Biochemist: The target is an MPN domain-containing protein from a Clostridiales bacterium: MKMIINYRNKRNIDLLKMMINEENNVGVEEEILNRFGDNIAEILLHSTELELTAIKGIGPKKASQIIAFREIIRRLYEVPALENNKITSPTDVFNLVKGNLMHEEIEHFQILILDTKNKVKNIENISTGSLNSSIVHPREVFNTAIRRRAANIIAVHNHPSGDTKPSREDISITERLVKAGELVGIKLLDHIIVGNCSYLSFKEEGII

The starting nanobody, numbered sequentially like the target, is: EVQLVESGGGLVQAGGSLRLSCVASGITLDTESTAWYRQPPGNERDWVATILKGDPYEADSVKGRFTVSRDNAKNTLYLQMNSLEPEDTATYYCWDRRRKIWGQGTLVTVSS

The predicted pose of the binder on its target:
């Protein structure tokens, strides 16, 4: 008899258990819920191998399966925008980086390295930090941009809260990067804040 | 016809004040985002201040001296400029996000 499974009706935790061949393991479900709650994103996107293998019933092989699937998810969100893609709108930037930034628990400040045709050559992480220690300096940004031979750059960072409203610090940092870029000859074309399934573009909103 | 018209520019001595107005006609100013920019002589256009969803944001170079505000009933964006410096000399432009249009500008000259 063939079993017909309606995957759309399964809970997220049920699908995870199926992926690691622990469908009927109540102990694994309890451990996962105790450590991560109902937040499947924490498990798939943020957990370390060490955290995963601390769960009774998840050994190195099953942890590796979860981490491999996470990498596949990362690639799916990035592949169409990373290869040969020209940036023509802030939406293009958001689609390129959302898989990497949208669910991050801390701020990451990145730059997109653009060629003369506005194609993305590379994405560089400039800063990872807590709320009080996320400092972005023109020296760090343009050192990277120059070494990567950027024609232009686009800045991107996430707000873990999900709210895309710029802080005063975001404004001040962006203004300094605009001025430094003009002097260096590598323009900052835009700054994108990534929130919860949303973004704000400084250029679209008339902030730069 | 849709347009933005800036006014209130002129010649003022350093330390003086001016209030710029931008009146929209043919449309309602975008309630989410409207902005002031300026273009100093021989330079590129610089961001000055923006109302974003009712909140004012000012460039660091003018923060504490310039105040942006909007009167929705009058369909008007304002820029109150205090403690003017010669470096503030520029043509000031109003920008509206909804239509992505610019005004024709108003010249501000700050003399030493």
């Amino acid at each position: 008899m063939k079993m017909i499974i309606n995957y759309r009706n399964k809970r997220n935790i049920d699908l995870l258990k199926m992926m690691i061949n622990e469908e009927n393991n109540v102990g694994v479900e309890e451990e996962i819920l105790n450590r991560f709650g109902d937040n499947i994103a924490e498990i798939l996107l943020h957990s370390t191998e060490l955290e995963l293998t601390a769960i009774k019933g998840i050994g190195p092989k099953k942890a590796s399966q979860i981490i491999a699937f996470r990498e596949i998810i990362r690639r799916l969100y990035e592949v169409p925008a990373l290869e040969n893609n020209k940036i023509t709108s802030p939406t293009d930037v958001f689609n390129l980086v959302k898989g990497n930034l949208m669910h991050e628990e801390i701020e990451h400040f990145q730059i997109l390295i653009l060629d003369t045709k506005n194609k993305v050559k590379n994405i560089e992480n400039i800063s990872t930090g807590s709320l009080n220690s996320s400092i972005v300096h023109p020296r760090e940004v343009f050192n990277t941009a120059i070494r990567r031979r950027a024609a232009n750059i686009i800045a991107v960072h996430n707000h873990p809260s999900g709210d895309t409203k710029p802080s005063r610090e975001d404004i001040s940092i962006t203004e300094r990067l605009v001025k430094a870029g003009e002097l260096v000859g590598i323009k900052l074309l835009d700054h994108i804040i990534v929130g919860n399934c949303s973004y704000l573009s400084f250029k679209e909103e008339g902030i730069i | 016809e849709v347009q933005l018209v800036e006014s209130g520019g002129g010649l003022v001595q350093a330390g003086g004040s001016l209030r710029l107005s931008c009146v929209a006609s043919g449309i309602t100013l975008d309630t989410e985002s409207t902005a002031w920019y300026r273009q100093p002589p021989g330079n590129e256009r610089d961001w000055v201040a923006t109302i974003l969803k009712g909140d004012p944001y000012e460039a660091d170079s003018v923060k504490g001296r310039f105040t942006v505000s909007r009167d929705n009933a009058k369909n008007t964006l304002y820029l109150q400029m205090n403690s003017l410096e010669p470096e503030d000399t520029a043509t000031y432009y109003c920008w509206d996000r909804r239509r992505k249009i610019w005004g024709q500008g108003t010249l501000v000259t700050v003399s030493s």

Structural biologist: All structures and binding effects here are computed, not measured.

Biochemist: The first trial is Ser33→Pro in the binder's CDR1. The serine touches target Glu205 and hydrogen-bonds to its backbone. Is the interaction likely to be reinforced?

Structural biologist: No, it is likely to be badly undermined. No reliable pose emerges. Proline lacks the hydroxyl and constrains the backbone, and either could matter.

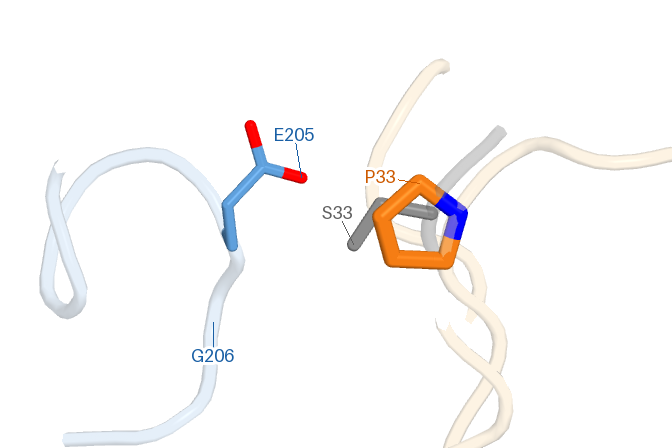
Ser33→Pro near Glu205 and Gly206, with the old side chain gray, the new one orange and target residues blue. Dashes in these pictures mark polar contacts in a single prediction; a bond that most other predictions lack is treated as absent in the text.

Biochemist: What does Ser33→Gly, at the same spot, do to affinity?

Structural biologist: It lowers predicted affinity sharply, leaving the pose uncertain. Without a side chain, both the hydrogen bond and the packing are presumably lost.

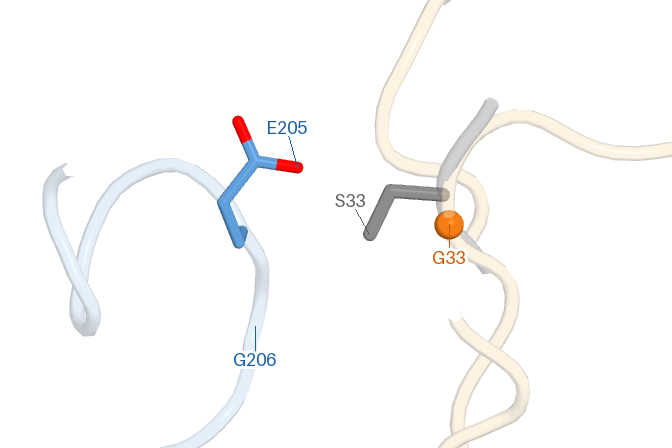
Ser33→Gly beside target Glu205 and Gly206.

Biochemist: Leu52 in CDR2 rests against target Pro166 and Glu205. Is Leu52→Lys an upgrade?

Structural biologist: No, it's a large predicted downgrade, with no dependable pose. Despite the nearby glutamate, this spot may prefer nonpolar packing to a charge.

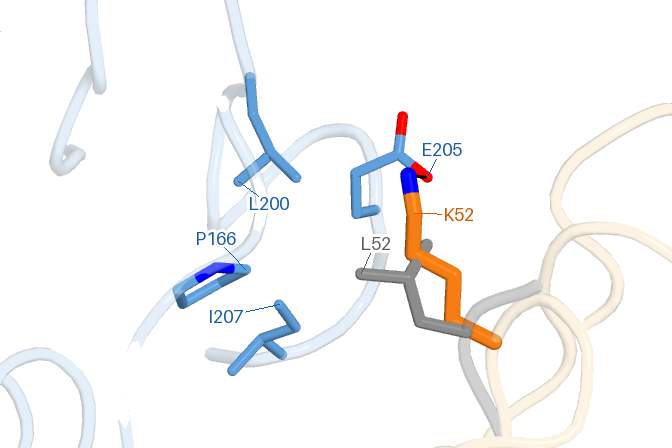
Leu52→Lys among target Pro166, Leu200, Glu205 and Ile207.

Biochemist: Trp95 in CDR3 lies against target Glu205 and Gly206. Explain what Trp95→Pro does to binding.

Structural biologist: Predicted binding is essentially unchanged. Proline makes no lasting contact, and binder Arg97 trades its contacts with Glu205 for packing on Gly206. The large ring appears dispensable.

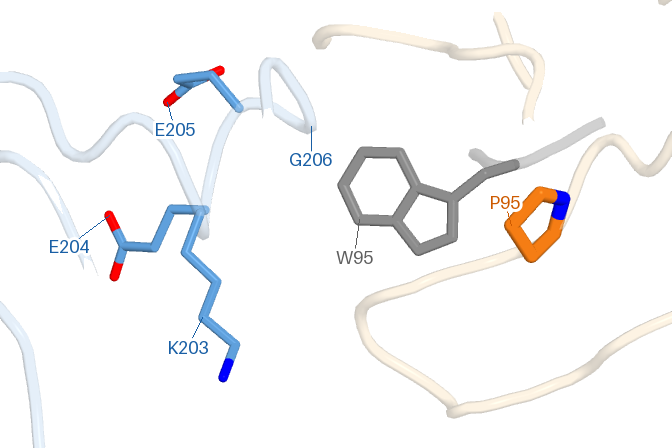
Trp95→Pro near target Glu204, Glu205 and Gly206.

Biochemist: Back to Ser33 and its bond to the target's Glu205 backbone. Does Ser33→Ala favour or disfavour complex formation?

Structural biologist: It disfavours it in the model, though less than proline or glycine. Alanine still touches Glu205, but binder Tyr57 loses its hydrogen bond to target Pro166. The methyl probably preserves the fit without replacing the hydroxyl.

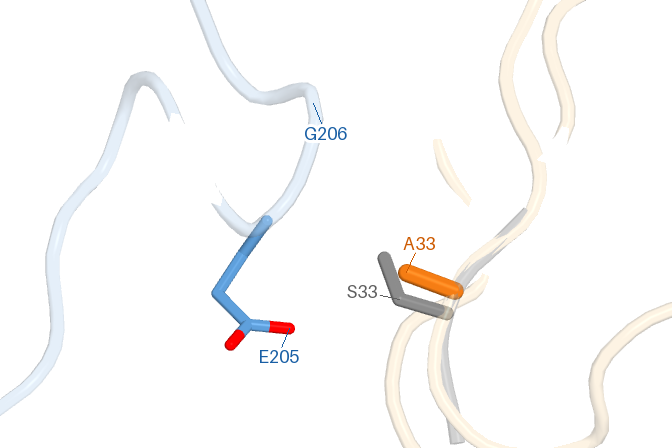
Ser33→Ala beside target Glu205 and Gly206.

Biochemist: Thr50 in CDR2 hydrogen-bonds to the target's Gly206 backbone, while Arg97 forms salt bridges with target Glu204 and Glu205. How does Thr50→Glu/Arg97→Gln alter the interaction?

Structural biologist: The predicted interaction is greatly diminished, and no convincing pose remains. Adding a negative charge and removing a positive one plausibly suits this acidic patch poorly, but I can't apportion blame.

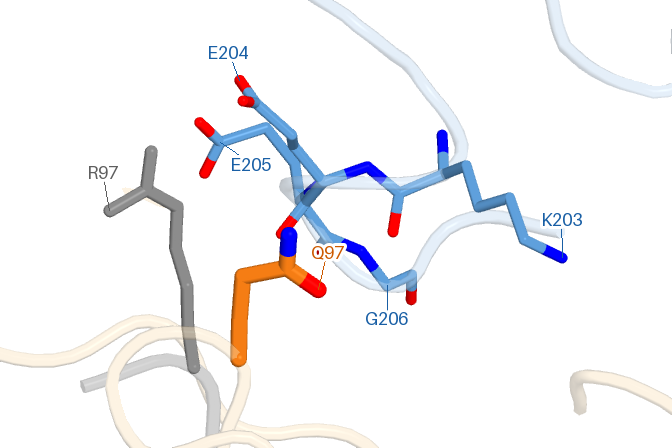
Arg97→Gln, overlaid on the earlier pose, near target Glu204 and Glu205.

Biochemist: Leu52 touches target Pro166 and Glu205, and Asp55 forms a salt bridge with target Lys165. Is Leu52→Ile/Asp55→His likely to reinforce the interaction?

Structural biologist: No, it likely weakens it severely. The binder can't be placed reliably. Isoleucine's different branching or the lost negative charge could be responsible.

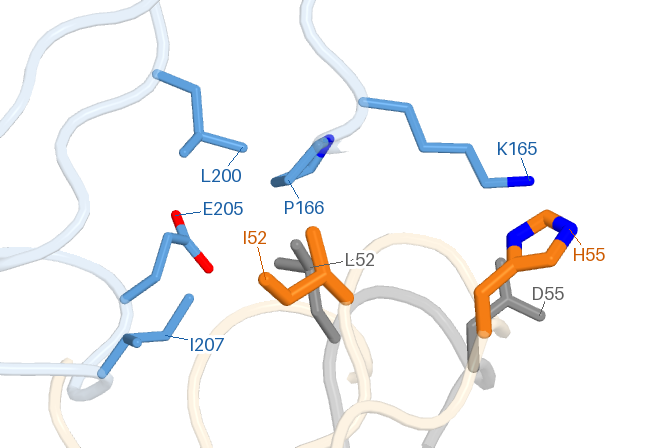
Leu52→Ile/Asp55→His near target Lys165, Pro166 and Glu205.

Biochemist: Trp95 covers target Glu205 and Gly206, and Arg97 pairs with Glu204 and Glu205. What does Trp95→Ser/Arg97→Trp do to affinity?

Structural biologist: Nothing meaningful; predicted affinity holds steady, although the pose shifts. Ser95 makes no stable contact, while Trp97 meets target Gly206 and bonds to the Lys203 backbone. Binder Ser33 and Trp47 lose hydrogen bonds, but Lys53 gains one to target Thr164 and Arg98 pairs with Glu205, which may compensate.

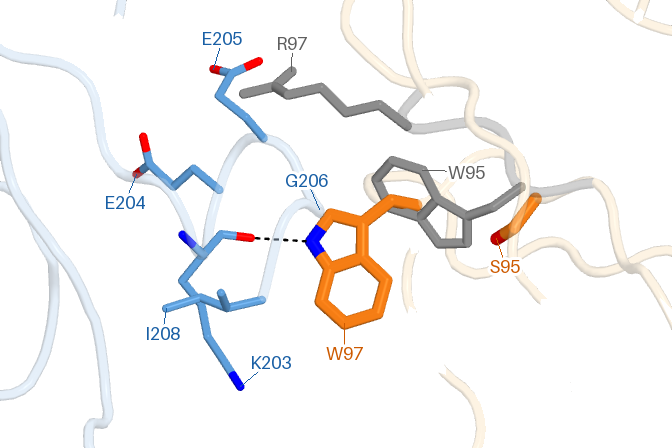
Trp95→Ser/Arg97→Trp near target Lys203, Glu205 and Gly206, with the old binder overlaid on the new pose.

Biochemist: Ser33 and Thr50 bond to the target backbone at Glu205 and Gly206, respectively. Is Ser33→Asp/Thr50→Gln an upgrade?

Structural biologist: No, it's a steep predicted downgrade, without a trustworthy pose. Aspartate may repel Glu205, or glutamine may be too long.

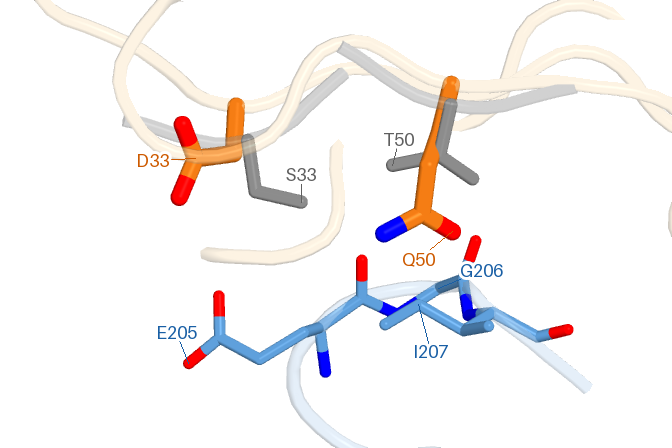
Ser33→Asp/Thr50→Gln, overlaid on the earlier pose, near target Glu205, Gly206 and Ile207.

Biochemist: Tyr57 in CDR2 packs against target Pro166 and Ile171 and bonds to the Pro166 backbone. Explain what Tyr57→Trp does.

Structural biologist: It strongly impairs predicted binding, and the pose is unresolved. Tryptophan lacks the hydroxyl, and its wider ring may not fit.

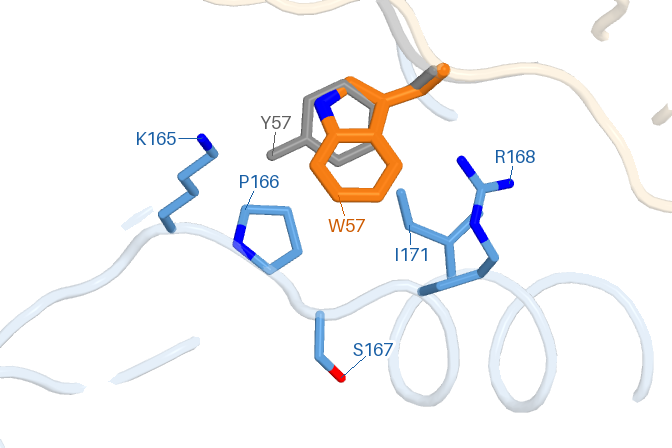
Tyr57→Trp near target Pro166, Arg168 and Ile171.

Biochemist: Thr34 in CDR1 has no consistent target contact. Does Thr34→Asn favour complex formation?

Structural biologist: It is predicted to, so this becomes the current lead. Asparagine makes no steady contact either, and binder Leu52 slips off target Glu205. The contacts don't explain the gain.

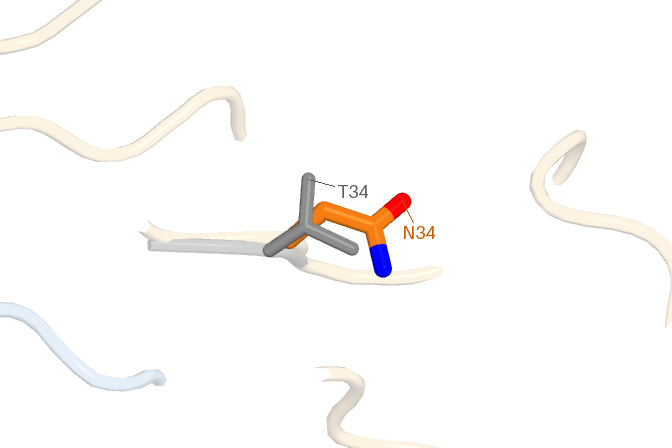
Thr34→Asn, with no target residue close enough to draw.

Biochemist: Arg97 pairs with target Glu204 and Glu205 and bonds to the Glu204 backbone. How does Arg97→Lys alter the current lead's interaction?

Structural biologist: The modelled interaction is enhanced, and Lys97 joins Asn34 in the current lead. Lysine pairs with Glu205 alone. Binder Ser33 switches from that residue's backbone to its side chain, and Leu52 touches it again. The slimmer cation may let these neighbours settle around Glu205.

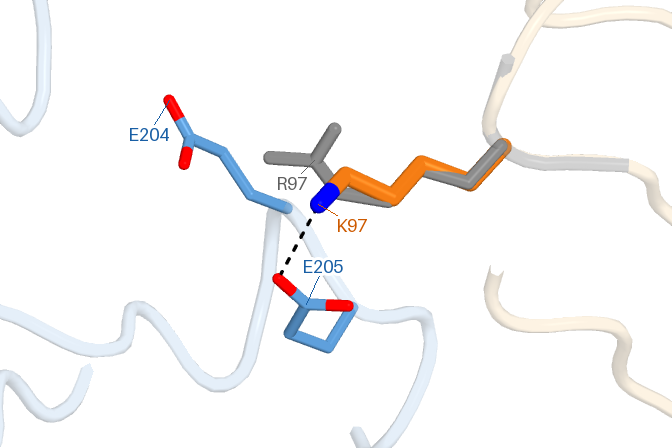
Arg97→Lys beside target Glu204 and Glu205.

Biochemist: Ser33 and Lys97 now both hold target Glu205. Is Ser33→Pro/Lys97→Arg likely to reinforce the interaction?

Structural biologist: No, it likely undermines it heavily. Proline still touches Glu205 and arginine regains both salt bridges, but serine's hydrogen bond is gone. Each change opposes an earlier preference, so both may contribute.

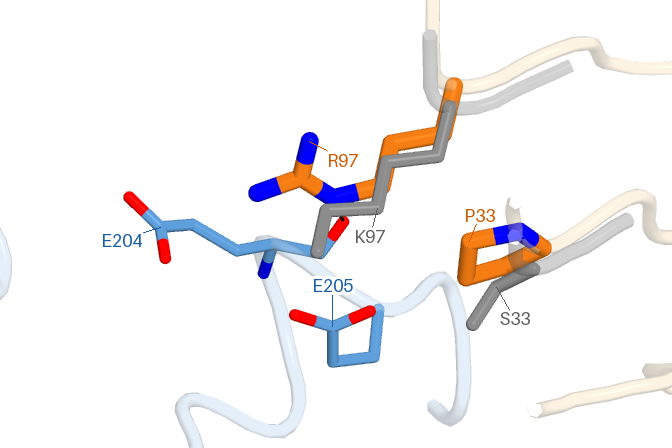
Ser33→Pro/Lys97→Arg beside target Glu204 and Glu205.

Biochemist: Neither Leu29 in CDR1 nor Arg99 in CDR3 steadily contacts the target. What does Leu29→Phe/Arg99→Thr do to affinity?

Structural biologist: It raises predicted affinity, and both enter the current lead. Neither new residue makes a lasting contact, and binder Glu32 now approaches the like-charged target Glu205. The benefit may be indirect, and I can't credit either change alone.

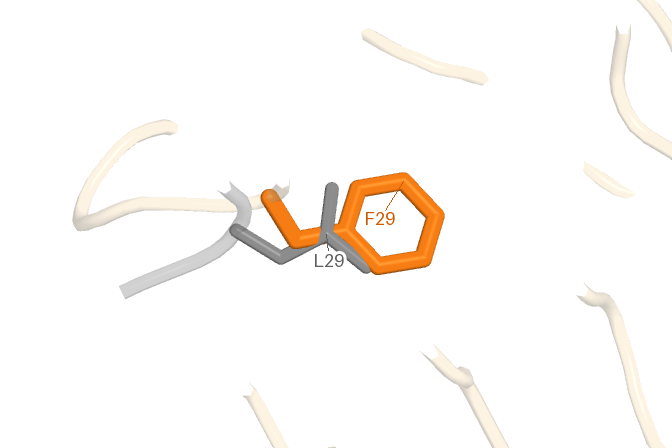
Leu29→Phe, with no target residue close enough to draw.

Biochemist: With Glu32 near target Glu205, is Glu32→Tyr an upgrade over the current lead?

Structural biologist: No, it's a sideways move in the predictions, so Glu32 stays. Tyrosine removes the like-charge pairing but adds no stable contact, suggesting the repulsion costs little.

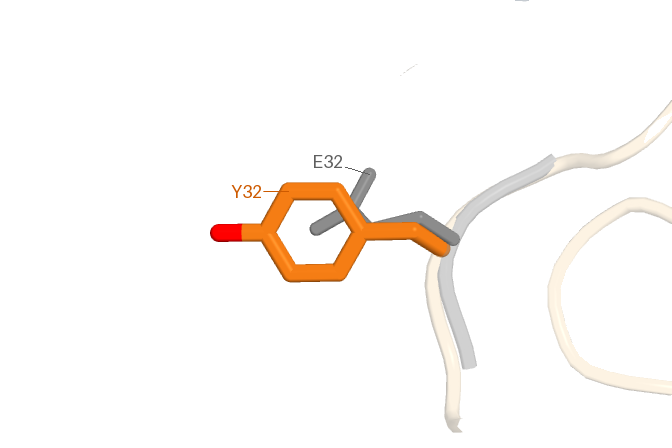
Glu32→Tyr, with no target residue close enough to draw.

Biochemist: Thr50 bonds to target Gly206 and touches Ile207, while Asp55 pairs with target Lys165. Explain what Thr50→Ile/Asp55→Gly does.

Structural biologist: It severely impairs predicted binding, with no credible pose. A hydroxyl and a salt-bridging charge disappear together, and either loss could matter.

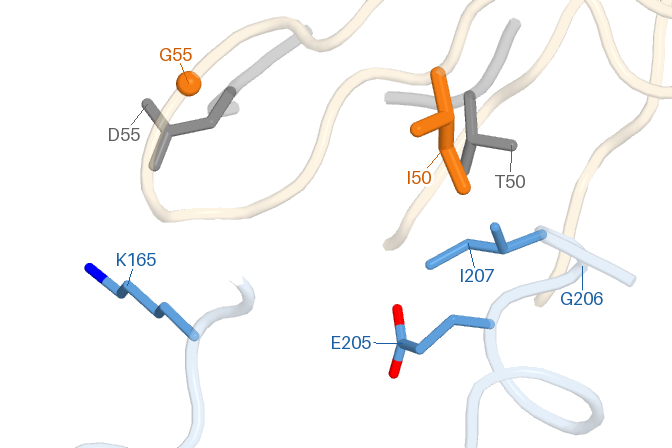
Thr50→Ile/Asp55→Gly near target Lys165, Gly206 and Ile207.

Biochemist: Which design is best overall?

Structural biologist: The one carrying Leu29→Phe/Thr34→Asn/Arg97→Lys/Arg99→Thr, which has a confidently modelled interface and is predicted to bind far better than the start: EVQLVESGGGLVQAGGSLRLSCVASGITFDTESNAWYRQPPGNERDWVATILKGDPYEADSVKGRFTVSRDNAKNTLYLQMNSLEPEDTATYYCWDKRTKIWGQGTLVTVSS

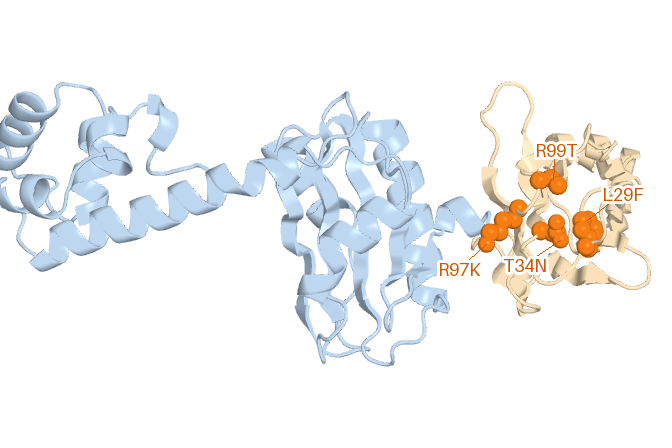
The final complex, with the target pale blue, the binder pale orange and the changed side chains as orange spheres.

Biochemist: What does this target want from a binder?

Structural biologist: The predictions favour a close fit around its C-terminal residues, Glu204 to Ile208. Target Glu205 prefers a small hydroxyl at binder position 33, lysine over arginine at 97, and leucine over lysine at 52. Binder Tyr57 suits target Pro166 and Ile171. Thr50 bonds to target Gly206 and Asp55 pairs with target Lys165, though both are changed only alongside other residues.

The binder's framework aromatics Tyr37 and Trp47 cover the target's tail, and Asp60 bonds to its helix at Ser172, but their importance is untested. Binder positions 32 and 95 look tolerant, and changes away from the contacts can help.

The predictions argue against removing the hydroxyl at 33, enlarging the ring at 57 and, less certainly, replacing Thr50 or Asp55.